The binder covered a patch on the pierisin-like domain-containing protein from Streptomycetaceae where strands meet a long loop near the end of the chain. Tyrosine, valine, cysteine and methionine side chains make much of this surface hydrophobic, while exposed backbone and charged residues around it offer polar partners.

Target sequence: MITSRSRQRAAAVALSVVAVLVPVTTTEAAPTVSAPAVSAPATGAPTLTGPTLTSAAVAAAERCPAVKDPLSAAADRRVDVDRITPTPSWRTNCKQLYRADSRPPEIVFEQGFHPKATLDGQYDVEKYVLVNQPSPYVSTTYDHDLYKQWYKSGYNYYIDAPGGIDVNKTIGATHKWADQEEVAFPGGISRELIVGVCPVDKQKKTEIMTECLDNPHYKPWRG

Starting minibinder, 63 residues: MFKGFPFLFQLLYRLYEDGDMEMFKAVAKYKFGVDTDDEGEFNRFLQEFFDNTPEMADLDLRM

Folding the sequences together gives this model.
């Protein structure tokens, strides 16, 4: 059945998710995203009635190499890791992450996600999360549905990246934005770690699944 | 068919796991050009989908 997180936490999430969104701007007209091609039909074998998907898929999803470089995901590697406060608890899982963002894939698939202020921004994770100010971080979430709080952004990006700062483990889970399940990436997220995107229907507040796109630059790194 | 489309394959996998066959067929139709009202064509698409899933590819080897 649906393992849904309550949507009633939406109001509490709204202010911090602005940091997850970078609605700012930026139109860098990047004309390179091509439409996906329609493939040839499958070659038929007879009737399978839909076998049960099993623990091999779970085991493959759980492969997660140790991350030795805290900036291994970074689009901008100029971040001074020693300035990060408090001492970060680095994420050790490889669960897929999500980011609602207003920039279209023509920009994001080419550039990745860059932080607003790599060198002169707010390095304290707690102040960044609570105040939403320029920082060396790009925020993501474990929660696929968080984009519904920010449906006007227009896009929900899917991310397969190593590491990141687990915000709740770093600053505790009693702050008012803990339900965002945030992972903050110092230096942002390079384009090869973005799996794809789904546009969001602003009236229905749901992904338009027939319009999702693969990122042609995505490079799987866990297998 | 799914080479080069790991994200669309992930989407189909999630829809299949959730039992959302209405949306599964819509994605097959609009992204892969499958005539989902043609039972034979849709069954061939399903076989290709299963062949690209590690657990389901093993089933073919056992047949």
């Amino acid at each position: 059945m649906i393992t849904s997180r309550s949507r009633q936490r939406a109001a509490a999430v709204a202010l911090s998710v602005v940091a997850v969104l970078v609605p700012v701007t930026t139109t860098e007209a990047a004309p390179t995203v091509s439409a996906p091609a329609v493939s040839a039909p499958a070659t038929g074998a007879p009737t399978l009635t839909g076998p049960t998907l099993t623990s091999a898929a779970v085991a493959a999803a759980e492969r997660c190499p140790a991350v030795k470089d805290p900036l291994s995901a970074a689009a901008d590697r100029r971040v001074d890791v020693d300035r990060i406060t408090p001492t970060p608890s680095w994420r050790t899982n490889c669960k897929q992450l999500y980011r609602a963002d207003s920039r279209p894939p023509e920009i994001v698939f080419e550039q990745g996600f860059h932080p607003k202020a790599t060198l002169d921004g707010q390095y304290d994770v707690e102040k960044y999360v609570l105040v939403n100010q320029p920082s060396p971080y790009v925020s993501t979430t474990y929660d696929h549905d968080l984009y519904k709080q920010w449906y006007k952004s227009g896009y929900n990006y899917y991310i397969d990246a190593p590491g990141g700062i687990d915000v709740n483990k770093t600053i505790g889970a009693t702050h008012k934005w803990a339900d965002q399940e945030e992972v903050a990436f110092p230096g942002g997220i390079s384009r090869e770690l973005i799996v794809g995107v789904c546009p969001v229907d602003k009236q229905k507040k749901t992904e338009i699944m027939t319009e999702c796109l693969d990122n042609p630059h995505y490079k799987p790194w866990r297998g | 068919m799914f080479k080069g489309f790991p994200f669309l394959f992930q989407l189909l996998y999630r829809l299949y796991e959730d039992g959302d066959m209405e949306m599964f067929k819509a994605v097959a139709k609009y992204k892969f050009g499958v005539d989902t009202d043609d039972e034979g064509e849709f069954n061939r698409f399903l076989q290709e989908f299963f062949d690209n899933t590690p657990e389901m590819a093993d089933l073919d080897l056992r047949m």

All the structures and binding outcomes here were computed, and none was measured in an experiment.

The binder's first helix lay against the target's strands and the loop running from Met209 to Asp214, and its second helix met the same loop. Each variant was built on the best design so far, called the working design, and compared with it.

## Pro6→Leu

Binder Pro6, at the start of the first helix, rested against target Tyr218. With leucine there, the variant came out far behind in the prediction. It could not be placed reliably on the target, so its contacts are unknown. Proline's rigid ring may both shape the start of the helix and fit the tyrosine in a way that flexible leucine cannot.

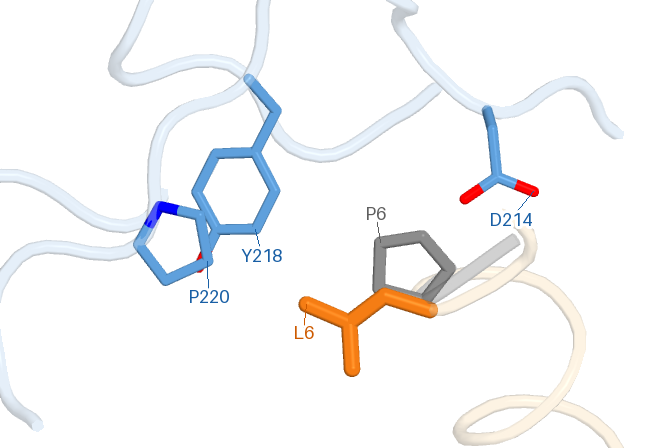
Pro6→Leu laid onto the earlier pose near target Asp214, Tyr218 and Pro220, with the old side chain gray, the new one orange and target residues blue. In every panel, a dashed line is a polar contact in that particular model; some don't hold up in repeat predictions, and the text doesn't count them.

## Phe7→His

Binder Phe7 sat among target Tyr158, the strand from Val195 to Cys198 and the loop from Cys212 to Asp214, with a backbone hydrogen bond to Asp214. Histidine made a much poorer predicted binder, with no dependable binding position. Its smaller, more polar ring probably suited this largely hydrophobic pocket badly.

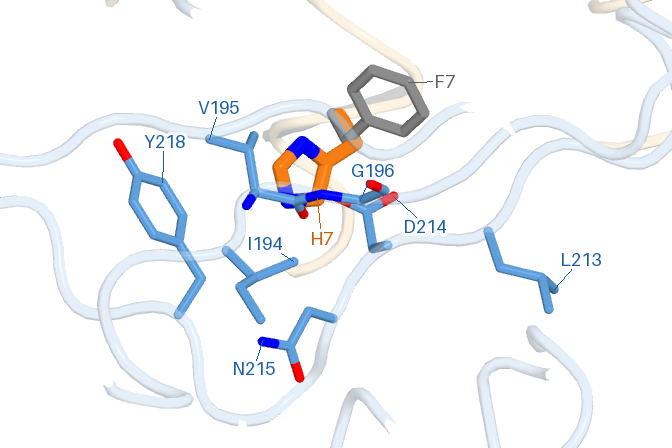
Phe7→His laid onto the earlier pose, with target Val195, Gly196, Leu213 and Asp214.

## Phe5→Lys

In the loop before the first helix, binder Phe5 leaned on target Asp214. The predicted effect of lysine was positive, and this became the working design. The binder adopted a different pose, in which Lys5 only grazed Asp214. A positive charge may be a better neighbor for aspartate than a hydrophobic ring, although no salt bridge appeared.

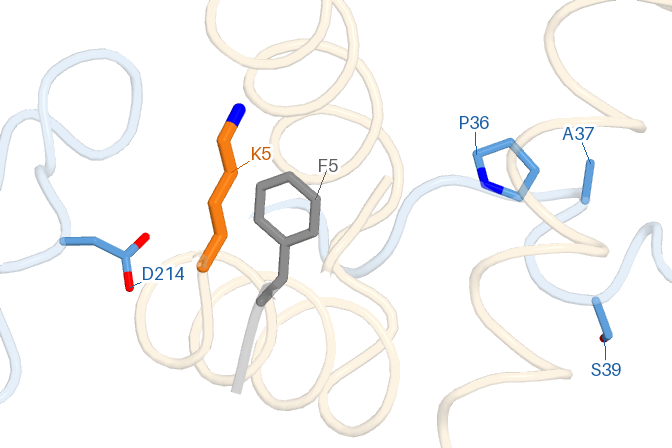
Phe5→Lys with target Pro36, Ala37, Ser39 and Asp214.

## Glu17→Arg/Arg62→Leu

Neither binder Glu17, in the first helix, nor Arg62, in the fourth, had a consistent target partner in the working design. The double swap came out ahead in the prediction and was kept. Arg17 found no lasting contact, while Leu62 brushed target Gln96 and Arg222. Such light contacts explain little, and this variant alone cannot separate the two swaps.

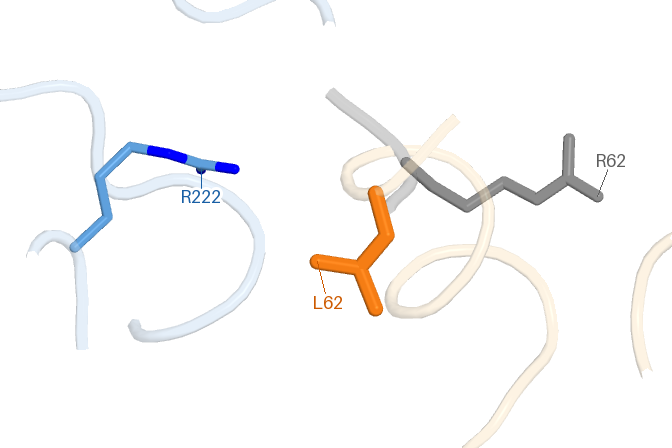
Arg62→Leu beside target Arg222, with the old binder laid onto the new pose.

## Leu61→Glu

Binder Leu61, in the fourth helix, lightly touched target Ala61 and Arg222. Glutamate gave a better predicted binder and was carried forward. It skimmed target Ala60 and Arg63, while binder Lys31 lost contact with target Thr210. An acidic side chain may have suited this edge near an arginine, though the contact was faint.

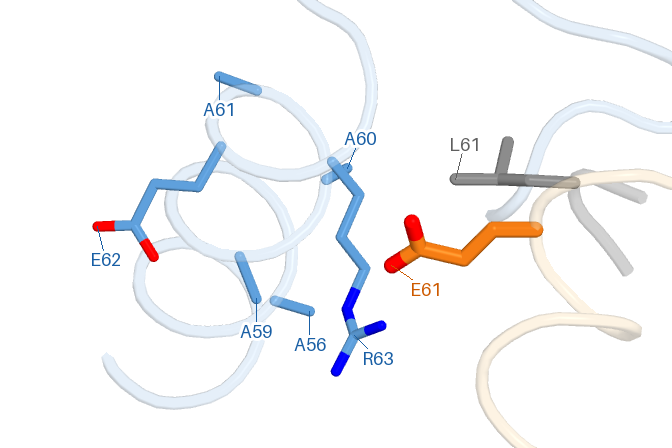
Leu61→Glu with target Ala56 and Ala59 through Arg63.

## Asp18→Glu

This swap lengthened binder Asp18, a first-helix residue with no regular target contact, by one carbon. The variant fell behind in the prediction and was dropped. Glu18 had no partner either, but the pose shifted. Binder Lys31 regained target Thr210, while binder Arg14 left target His144 and binder Leu62 lost its packing and backbone hydrogen bond with target Gln96. Those indirect losses may account for the result.

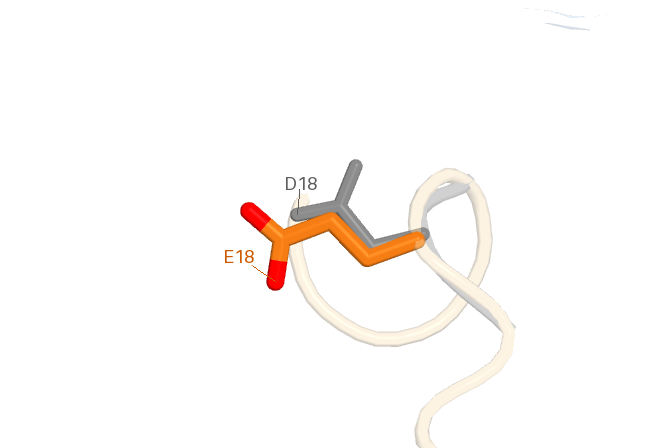
Asp18→Glu with the old binder laid onto the new pose and no target residue close enough to draw.

## Asp18→Val/Gly19→Val

Valines replaced binder Asp18 and the loop residue Gly19, neither of which engaged the target. The predicted effect was strongly negative. The new residues also lacked stable partners, so contacts offer no explanation. Two branched side chains might have strained the turn out of the first helix.

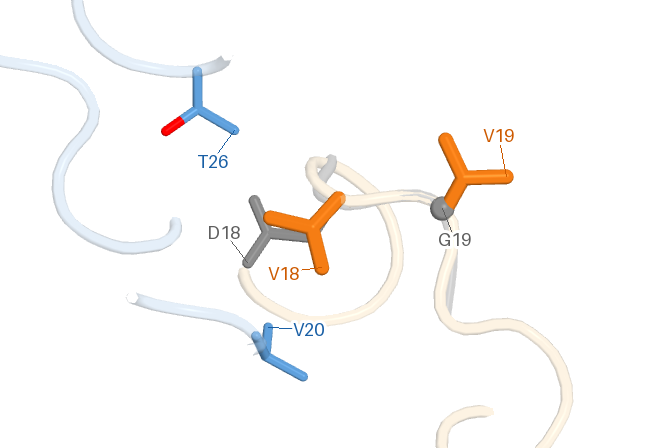
Asp18→Val/Gly19→Val with target Val20 and Thr26, the old binder laid onto the new pose.

## Asp18→Glu/Glu61→Ala/Leu62→Arg

Binder Asp18 had no partner, Glu61 skimmed target Ala60 and Arg63, and Leu62 lay against target Gln96, their backbones hydrogen-bonded. Swapping all three left the prediction about level, and the working design stood.

Ala61 made a backbone hydrogen bond to target Lys95. Arg62 kept the backbone bond to Gln96, added another hydrogen bond to it, and pressed against target Arg222 despite their like charges. Binder Asp58 formed a salt bridge with Arg222, and binder Ala57 met target Ala56. Since Asp18→Glu alone had been unfavorable, the other two swaps may have offset its cost.

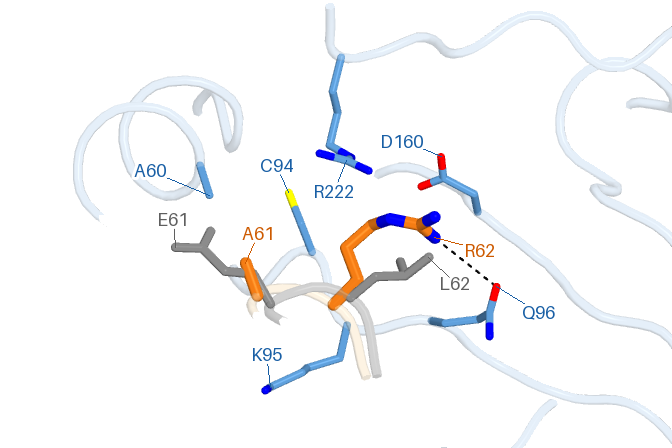
Glu61→Ala/Leu62→Arg with target Lys95, Gln96 and Arg222, the old binder laid onto the new pose.

## Leu11→Val/Glu61→Ala/Leu62→Arg

The same two fourth-helix swaps now accompanied a trimming of binder Leu11, which contacted target Met209 and Cys212 from the first helix. This combination came out ahead in the prediction and became the working design.

Val11 kept both partners. Ala61 and Arg62 made backbone hydrogen bonds to target Lys95 and Gln96, with Arg62 again against target Arg222. Binder Gln10, Val27 and Lys31 gained packing with target Tyr158, Thr210 and Glu211, respectively. The smaller valine may have let the first two helices settle closer, but it was never tested alone.

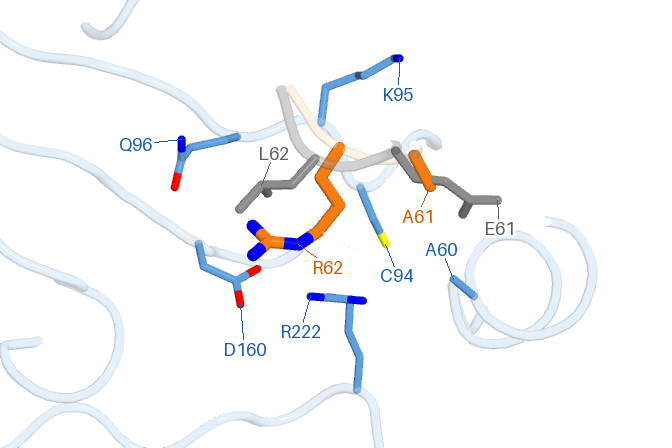
Glu61→Ala/Leu62→Arg near target Ala60, Lys95, Gln96 and Arg222, the old binder laid onto the new pose.

## Lys31→Leu/Asp35→His/Asp38→Asn

Binder Lys31, in the second helix, touched target Glu211 and hydrogen-bonded to the backbone of Cys212, while binder loop residues Asp35 and Asp38 had no fixed partners. The predicted effect was roughly neutral, and the swaps were not kept. Leu31 gave up the lysine's contacts for target Thr210, which binder Tyr30 no longer reached. The hydrogen bond seemed dispensable, at least in this combination.

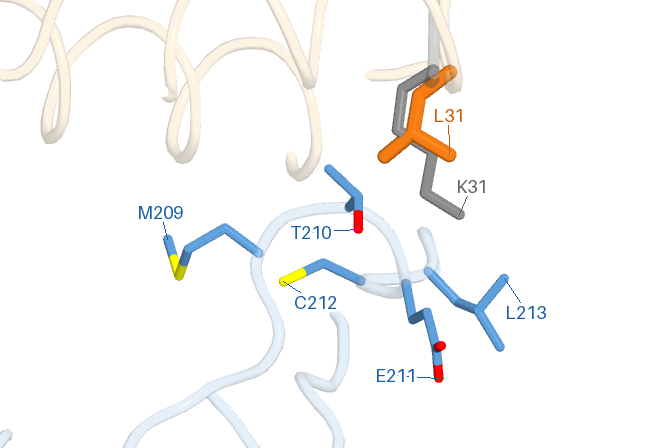
Lys31→Leu beside target Met209 through Leu213.

## Thr36→Trp/Asp37→Gln

Binder Thr36 and Asp37 lay in the loop after the second helix, without sustained target contact. The variant finished about even in the prediction and was set aside. Neither new residue engaged the target, which suggests that even a large aromatic ring adds little without a surface to rest on.

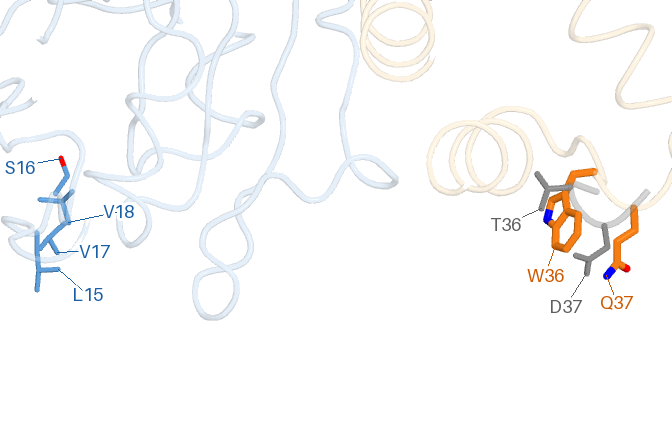
Thr36→Trp/Asp37→Gln with target Leu15 through Val18.

## Glu39→Asp/Asp58→Asn/Ala61→Gly

Binder Glu39, in the third helix, had no partner, whereas Asp58 formed the salt bridge with target Arg222 and Ala61 bonded through its backbone to target Lys95. Replacing them produced a far poorer predicted binder. It took a different pose, with none of the new residues holding the target. Asparagine removed the bridge's negative charge and glycine may have loosened the fourth helix, but no single swap can be blamed.

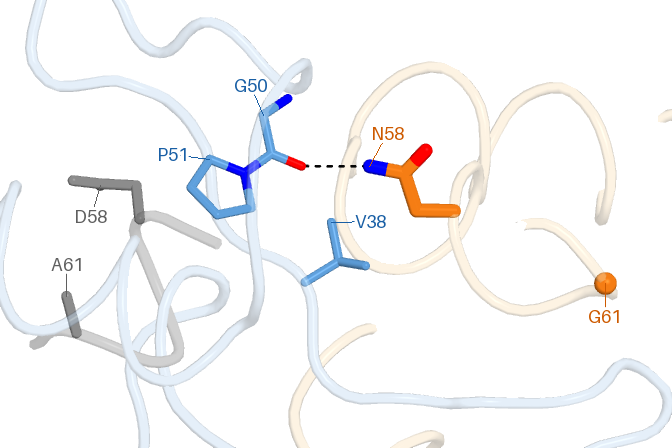
Asp58→Asn/Ala61→Gly with target Val38, Gly50 and Pro51, the old binder laid onto the new pose.

## Arg17→Glu

Binder Arg17, which just brushed target Ala37 and Val38, went back to its starting glutamate. The variant landed far behind in the prediction. In a different pose, Glu17 made only glancing contact with target Arg7. The reversal suggests that arginine contributed to the earlier double swap, perhaps through charge, since its direct contacts were so sparse.

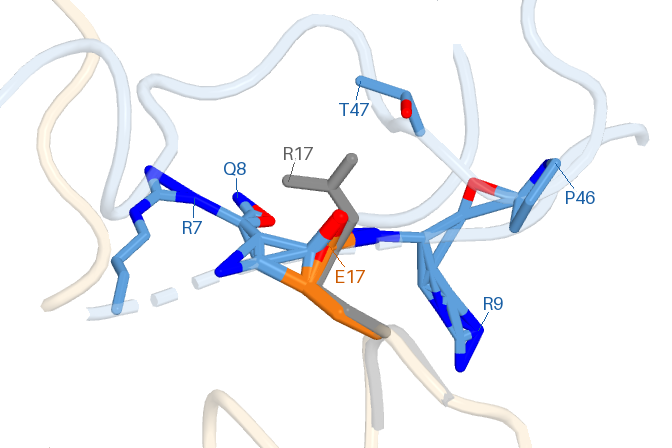
Arg17→Glu with target Arg7, Gln8 and Arg9, the old binder laid onto the new pose.

## Arg14→Ser/Glu41→Thr/Asn43→Ile

Binder Arg14 reached from the first helix to target His144, while Glu41 and Asn43 in the binder's third helix had no persistent contacts. Together the swaps had a large negative predicted effect. None of the replacements held the target, and binder Gln10, Lys31 and Asp58 lost their links to target Tyr158, Glu211 and Arg222. Serine's short reach is a plausible cause, though it was not isolated.

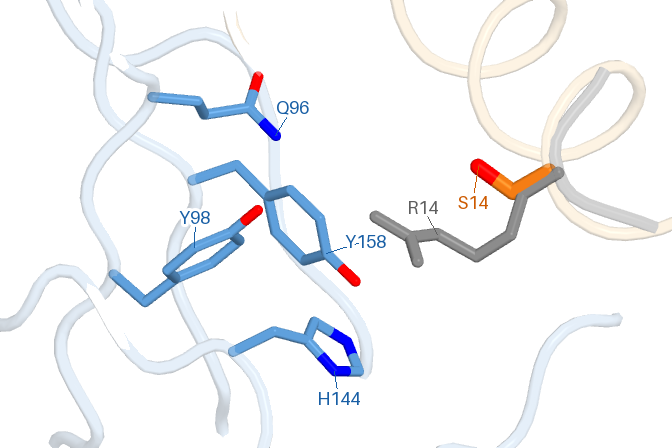
Arg14→Ser with target Gln96, Tyr98, His144 and Tyr158.

## Met23→Asp

Binder Met23, in the second helix, lay against target Met209. Aspartate left the prediction essentially unchanged and was not adopted. It still touched Met209, so this position may be exposed enough for a charge to stay in water.

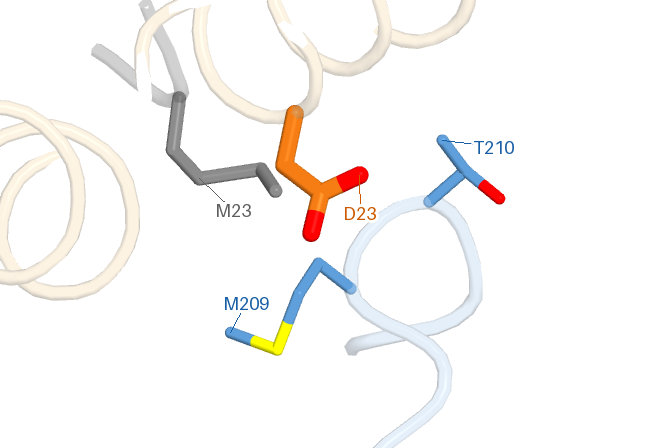
Met23→Asp beside target Met209 and Thr210.

## Glu41→Leu

Binder Glu41, with no regular target partner, became leucine. This was neither a better nor a poorer predicted binder, so the working design stayed. Leu41 found no partner either, which probably explains the tolerance.

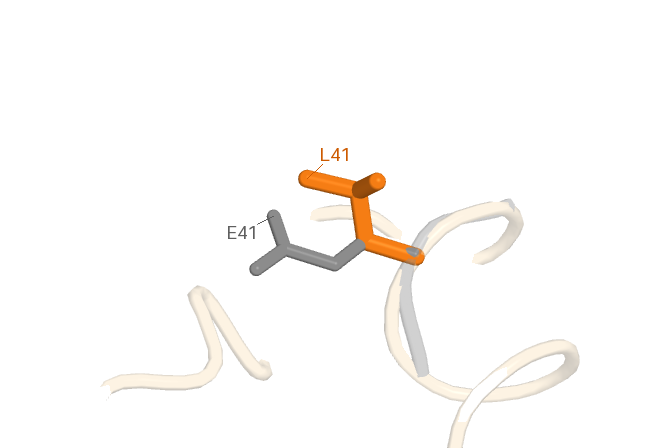
Glu41→Leu with the old binder laid onto the new pose and no target residue near enough to show.

## What the predictions favor

The best design overall came from Leu11→Val/Glu61→Ala/Leu62→Arg and was a far better predicted binder than the start, with a confidently modelled interface. Its net changes were Phe5→Lys/Leu11→Val/Glu17→Arg/Leu61→Ala, since position 62 had returned to arginine.

Final sequence: MFKGKPFLFQVLYRLYRDGDMEMFKAVAKYKFGVDTDDEGEFNRFLQEFFDNTPEMADLDARM

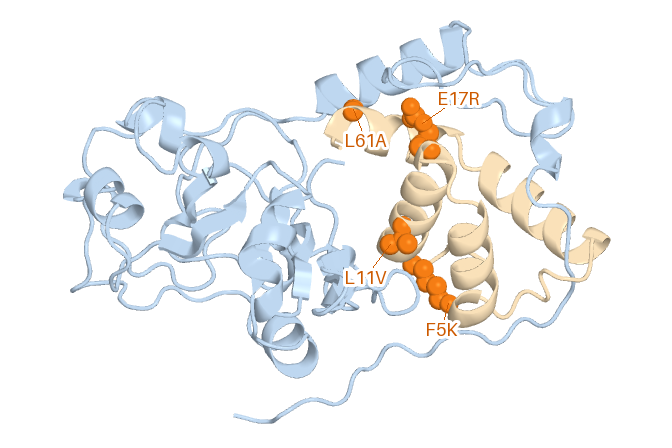
The final complex, with the target pale blue, the binder pale orange and side chains that differ from the start as orange spheres.

The predictions favor a binder anchored by its first helix, with proline at 6 against target Tyr218 and phenylalanine at 7 in the hydrophobic pocket. Nonpolar binder residues at 8, 11, 15 and 27 covered target Met209 and Cys212 in the best design. Around that core, lysine is preferred to phenylalanine at 5 and arginine to glutamate at 17, and the long arginine at 14 is probably worth keeping.

In the fourth helix, the favored combination has an acid at 58 for target Arg222, with alanine at 61 and arginine at 62 making backbone hydrogen bonds to target Lys95 and Gln96. Binder positions 23, 31, 35 to 38 and 41 accepted changes without a gain.

The swaps to avoid are leucine at 6, histidine at 7 and glutamate at 17 or 18. The predictions also disfavor paired valines at 18 and 19, and the combinations that shortened Arg14 or neutralized Asp58 while placing glycine at 61.